The nanobody covers a patch of bacterial ribosome-binding factor A made up of one face of a helix, the loop that follows it and the neighbouring strands. All structures and binding outcomes here are predictions, with no measurement behind them.

Target: MADRDRKNLKFANILKYQITQIIQKELSDPRIGFITITNIKISSDRRRATVYVSILGDEKQKKESLKGLTSAAGFIRHTLSRKIETRFTPEIEFIEDINPATRVEEILREIEGSKEQ

Starting nanobody: DVQLVESGGGLVQPGGSLRLSCAASGRTISDYNMGWFRQAPGKEREFVVAINPRGNTLDAVSLEGRFTISRDNAKNTVYLQINSLRPEDTAVYYCASQDILSGVNFPGPGDIDYWGQGTLVTVSS

A model of the two together, with the target as the first chain:
Amino acid sequence: MADRDRKNLKFANILKYQITQIIQKELSDPRIGFITITNIKISSDRRRATVYVSILGDEKQKKESLKGLTSAAGFIRHTLSRKIETRFTPEIEFIEDINPATRVEEILREIEGSKEQ
Amino acid sequence: DVQLVESGGGLVQPGGSLRLSCAASGRTISDYNMGWFRQAPGKEREFVVAINPRGNTLDAVSLEGRFTISRDNAKNTVYLQINSLRPEDTAVYYCASQDILSGVNFPGPGDIDYWGQGTLVTVSS
Repeated sequence: MADRDRKNLKFANILKYQITQIIQKELSDPRIGFITITNIKISSDRRRATVYVSILGDEKQKKESLKGLTSAAGFIRHTLSRKIETRFTPEIEFIEDINPATRVEEILREIEGSKEQ
Repeated sequence: DVQLVESGGGLVQPGGSLRLSCAASGRTISDYNMGWFRQAPGKEREFVVAINPRGNTLDAVSLEGRFTISRDNAKNTVYLQINSLRPEDTAVYYCASQDILSGVNFPGPGDIDYWGQGTLVTVSS
């Protein structure tokens, strides 16, 4: 059980790297705004990958970004299948990470603390 | 290593405009989220604007769209156009870069790879 979880975590990290490269360098859909992939969770059978995204902007911009990402899921999956060696490429879905503002504020405060050293 | 050098700061009158430049060397900016921060005297450094490799931009809501970022990958340079300048815009402006693989939001300074030295903008009152 613990060993399978570690292998899935390593696979999720590979997916995060590849999916980030595809989204940031190979997509041109103007609906997709400024986003960050914050986490990826993979089903135990590796058939589904849930990509957590932080989307910066107002509610309209967030809605349009999710639409663009969802419409690109097939392209991302296809492109990913050419980049990784796997028996089958997981289906890709996107979910908004709804706590991005809190994390940004905490990071900014930590940076200010480090500078005082 | 990437080195970022800001230029274009100076003294301007309220209502005026100014264009800052951030010349990068060492590595291409096409693999980075690029942005501008500012720090007014006695205040915390704050996010101003950012641009990603796809050309999408993000600006701080409180700045009311008066700040526009652009990038010129051929010159490895990022620009900040500041319009309708106000005395409260007086600050040192910093260029910043973040690897697109960071996994944290820009303006997430905990994962900022490189900072410039800053350029001072003073808006007379």

Residues are numbered sequentially along each chain, not by an antibody scheme. Edits are always to the binder, and each candidate is compared with the reference, the best design so far.

## Candidate 1

N52S and R54N in CDR2, with N105D and G108E in CDR3, are expected to hurt binding greatly. The pose shifts. R54 hydrogen-bonds to the target's Q24 and the backbone of I23, I32 and G33, whereas the shorter N54 reaches only I23 and Q24. D105 loses the asparagine's bonds to target T36 and S54. S52 still lies against target F34, and position 108 stays out of contact. The lost bonds are plausible causes, but no edit is isolated.

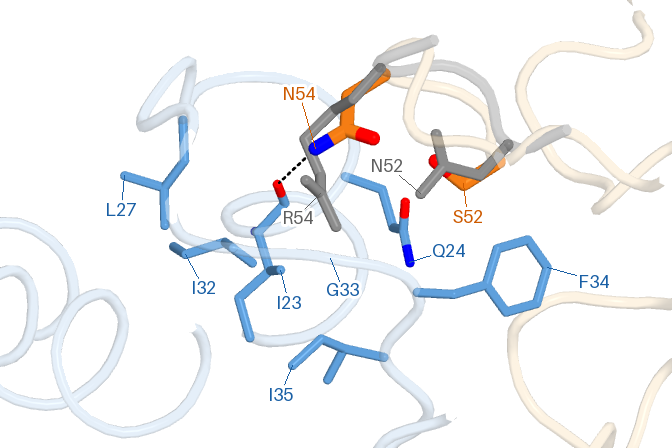
R54N and N52S near target I23, Q24 and F34, with old side chains gray, new ones orange and target residues blue. Throughout, dashed lines are the polar contacts of just the one model drawn; a bond that most other predictions lack is treated as absent in the text.

## Candidate 2

G110D, in CDR3, is expected to make little difference and is not kept. Neither residue makes steady contact with the target.

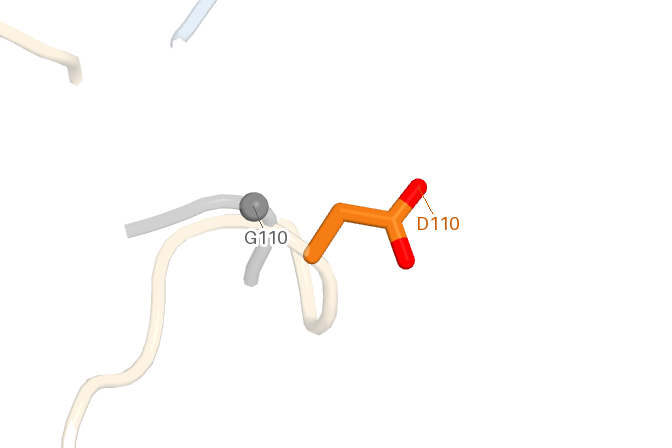
G110D, with the old binder laid onto the new pose and no target residue close enough to draw.

## Candidate 3

With N56F in CDR2, predicted binding is about unchanged, and the reference stands. N56 hydrogen-bonds to the target's I32 backbone and rests against G33. Phenylalanine gives up the bond but lies against both G33 and F34, apparently an even trade.

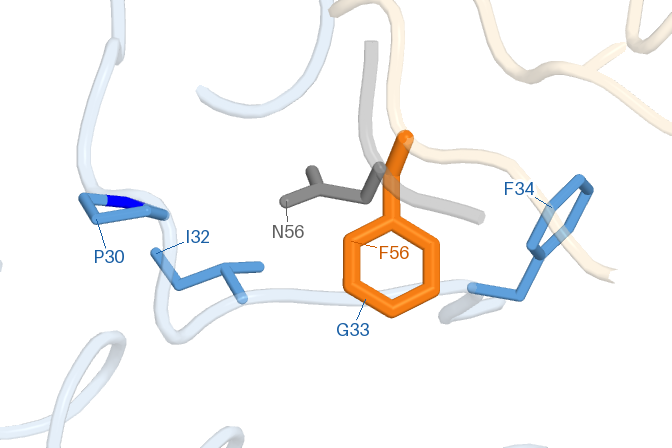
N56F beside target I32, G33 and F34.

## Candidate 4

Combining L58K in CDR2 with G103I, V104D and F106L in CDR3 is expected to hurt severely. The candidate cannot be placed reliably on the target, so its contacts are unknown. In the reference, L58 and F106 both cover target F34, while G103 and V104 graze T36. Added charge and bulk may suit this area poorly, though the edits cannot be separated.

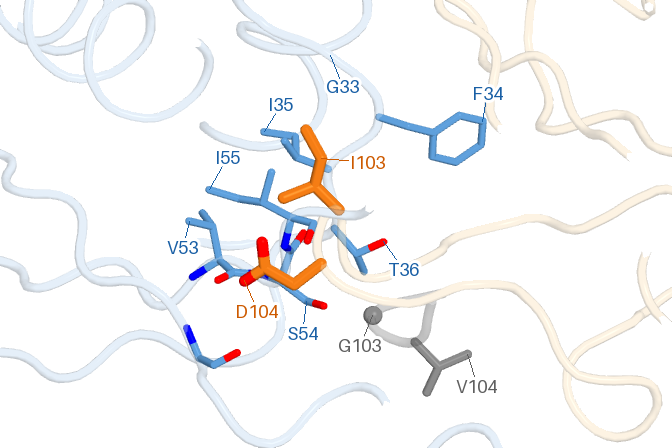
G103I and V104D, laid onto the earlier design's pose, near target F34, T36 and S54.

## Candidate 5

The CDR3 edit P109S is expected to hurt. The proline has no steady target contact, and serine only brushes target R103, yet the pose moves and binder N33 leaves target F34. Proline's rigidity may help hold the loop in shape.

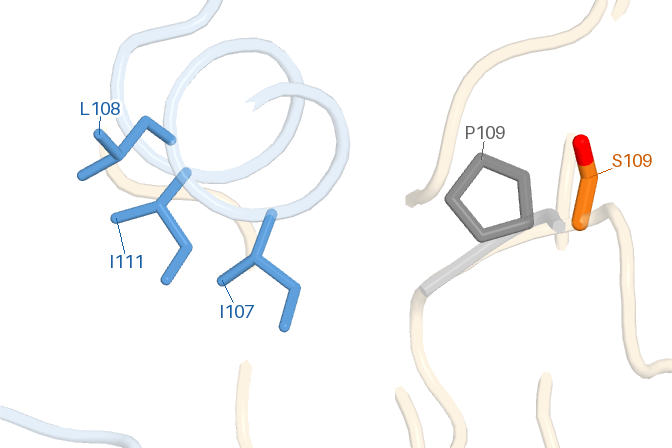
P109S with target I107, L108 and I111.

## Candidate 6

G103Q, in CDR3, is expected to be neutral and is not adopted. Glycine lightly touches the target's K16 and T36 to T38. Glutamine settles against K16, and binder L101 gains a backbone hydrogen bond to that lysine, without evident benefit.

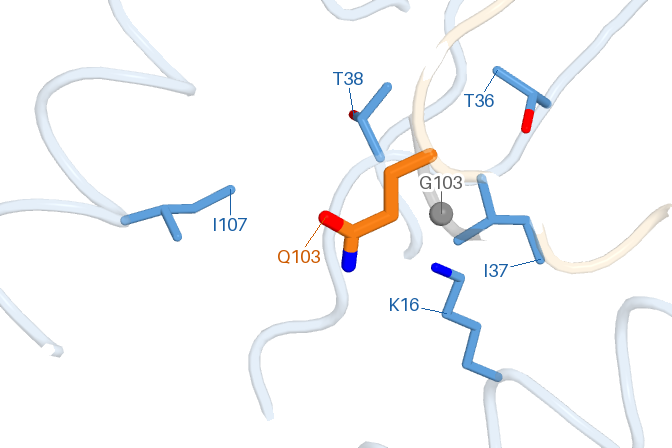
G103Q near target K16, T36, I37 and T38.

## Candidate 7

Together, R54K and N56R in CDR2 and V104A and G110N in CDR3 are expected to hurt. K54 bonds to the target's I23 and Q24 backbone but lacks arginine's bonds to I32 and G33, which binder N52 takes up. R56 bonds to the backbone of target P30 and R31 and forms a salt bridge with E64. Positions 104 and 110 still contribute little contact. The pose shifts and binder L101 loses target Y17, which may outweigh the new polar contacts.

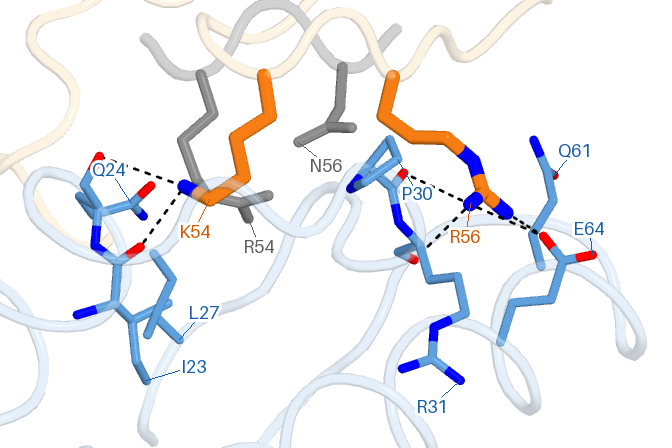
R54K and N56R near target I23, Q24, P30, R31 and E64.

## Candidate 8

On its own, N52R in CDR2 is expected to hurt badly. N52 sits against target F34, and with arginine no dependable pose emerges. A long, charged side chain probably does not fit there.

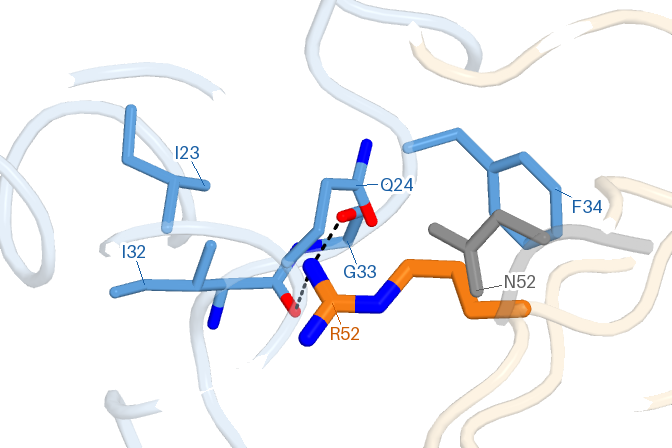
N52R near target I32, G33 and F34.

## Candidate 9

Replacing the CDR3 aromatic through F106K is expected to hurt. F106 lies against target F34, while lysine only skims L56 and E105. The binder moves, its N33 losing target F34 and its N105 losing L56. This suggests that a charge disrupts the nonpolar cluster around F34.

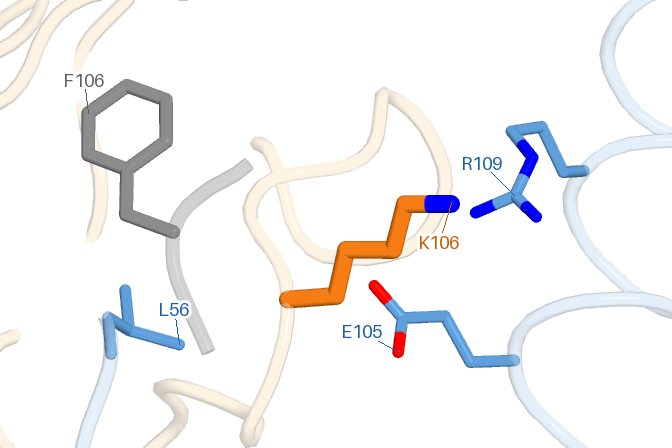
F106K, with the old binder laid onto the new pose, near target L56, E105 and R109.

## Candidate 10

N56K, in CDR2, is expected to help and becomes the reference. The hydrogen bond moves from the backbone of target I32 to that of P30, and lysine lies along P30 and G33, although binder N105 slips off target L56. Its length and terminal amine seem suited to reaching a carbonyl farther along the target loop.

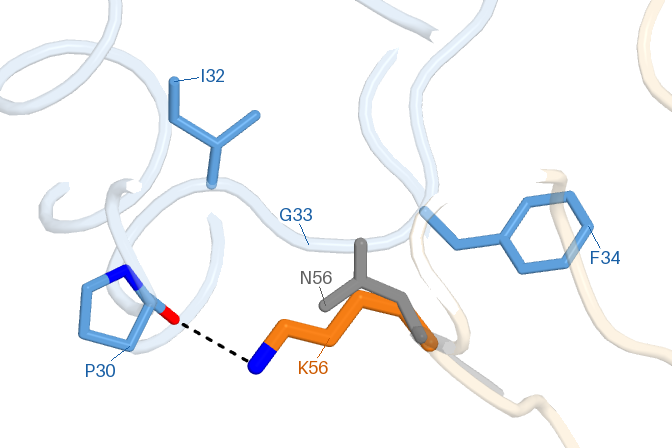
N56K beside target P30, I32 and G33.

## Candidate 11

For L101T in CDR3, the expectation is that it hurts considerably. Leucine covers Y17 and T20 on the target helix, whereas the shorter, more polar threonine just grazes Q21. The pose shifts, breaking the salt bridge from binder D31 to target K25 and the bond from K56 to target P30. New contacts elsewhere do not compensate, so leucine appears to anchor the binder on the helix.

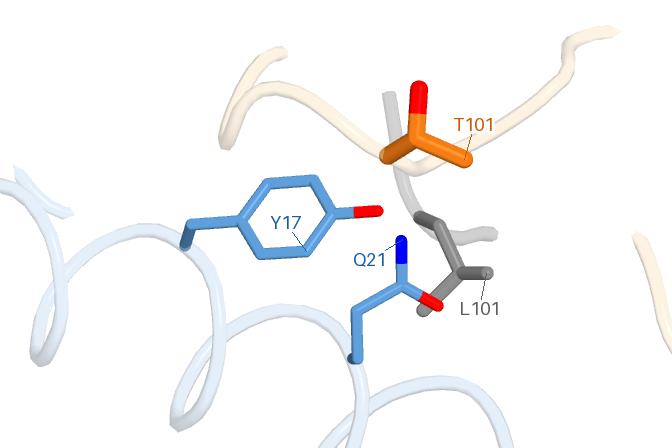
L101T, with the old binder laid onto the new pose, near target Y17 and Q21.

## Candidate 12

G103Y, in CDR3, is expected to hurt substantially. Like glutamine earlier, tyrosine replaces glycine's light contacts with packing against target K16. Here, however, binder N33 loses target F34 and K56 lifts off P30, though N105 regains L56. The rigid ring may be harder to accommodate than a flexible glutamine.

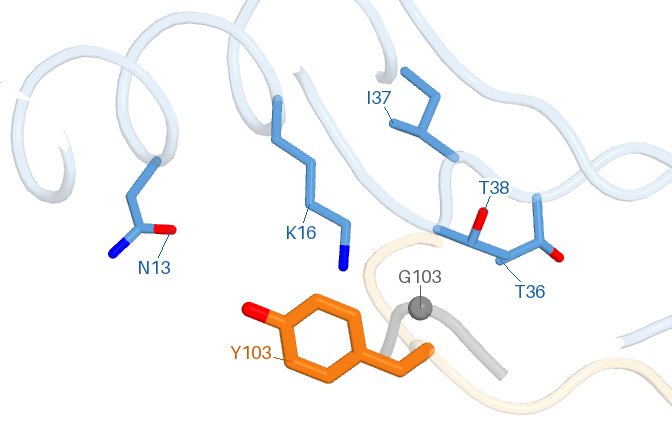
G103Y near target N13, K16 and T36.

## Candidate 13

The edit P107K, in CDR3, is expected to help and is carried forward. Neither residue touches the target steadily, so the effect seems indirect. Binder G103 gains a backbone hydrogen bond to target T36, and V104 settles against T36 and S54. Meanwhile N105 loses its bonds to those two residues, and K56 no longer rests against P30. Removing proline may let the loop sit better on the strands.

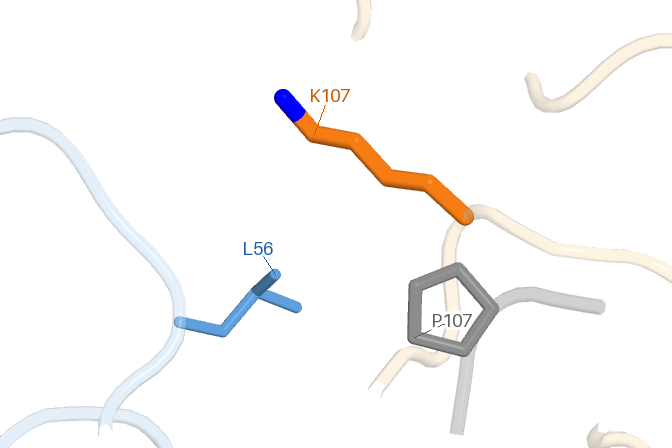
P107K near target L56.

## Candidate 14

Y32F in CDR1, L58I in CDR2, and V104L and G108N in CDR3 are jointly expected to help, and all enter the reference. I58 keeps leucine's contacts with target F34 and L56. L104 retains target T36 and P100 but gives up S54 and T102, and binder N105 returns to L56. Positions 32 and 108 remain without steady contact. These small changes neither explain the gain clearly nor single out an edit.

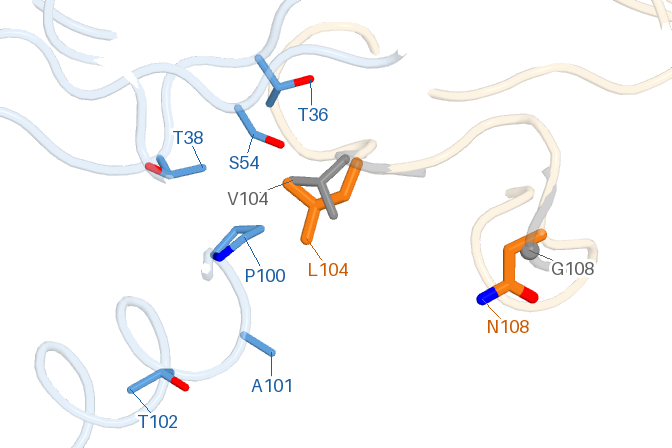
V104L and G108N near target T36, S54, P100 and T102.

## Candidate 15

K56S and I58A in CDR2, with L104A and K107P in CDR3, are expected to hurt, leaving the reference in place. S56 bonds to the target's I32 backbone instead of P30. A58 still meets F34 and L56, but A104 only brushes T36. P107 touches target L56 and binder F106 regains F34, while hydrogen bonds are lost from N52 to target G33, R54 to I23 and G103 to T36. Smaller side chains and the restored proline may each contribute.

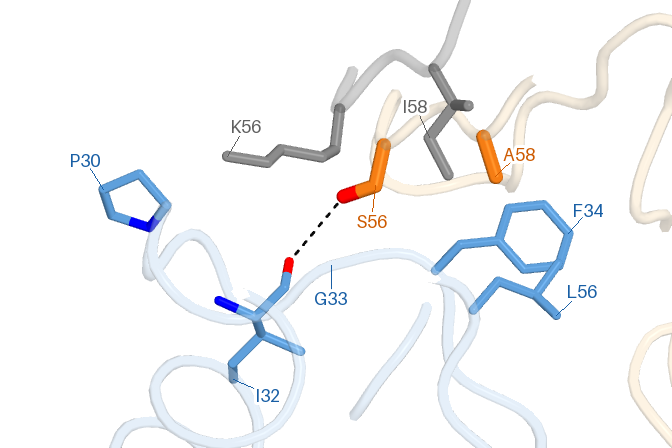
K56S and I58A near target P30, I32, F34 and L56.

## What the predictions favor

Candidate 14 is the best design overall, carrying Y32F, N56K, L58I, V104L, P107K and G108N. Its modelled interface is confident, and it is predicted to bind far better than the starting nanobody.

Final nanobody: DVQLVESGGGLVQPGGSLRLSCAASGRTISDFNMGWFRQAPGKEREFVVAINPRGKTIDAVSLEGRFTISRDNAKNTVYLQINSLRPEDTAVYYCASQDILSGLNFKNPGDIDYWGQGTLVTVSS

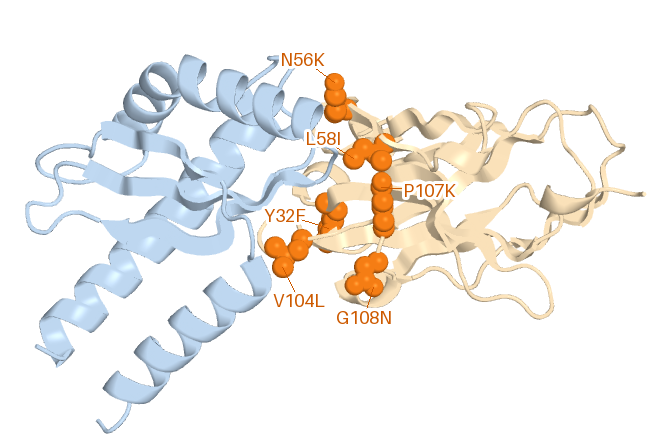
The final complex, with the target pale blue, the binder pale orange and side chains that differ from the start as orange spheres.

On the target helix, the predictions favor a sizeable hydrophobic residue at binder position 101, covering Y17 and T20. Binder I100 and the D31 salt bridge to target K25 accompany it, though neither is varied.

The target loop offers backbone carbonyls to long hydrogen-bond donors. Lysine at binder position 56 reaches P30, and arginine at 54 spans I23, I32 and G33, although its replacements are tested only alongside other edits.

Target F34 is surrounded by the binder's N33, A50, N52 and I58, favoring compact, uncharged side chains. On the strands, binder G103 bonds to T36 through its backbone, L104 adds aliphatic contact and N105 covers L56. Just behind these contacts, lysine is favored over proline at binder position 107, while proline is worth keeping at 109.

The predictions argue against arginine at binder position 52, threonine at 101, tyrosine at 103 and lysine at 106, and against extra contacts that come at the cost of the hold on the helix or on F34.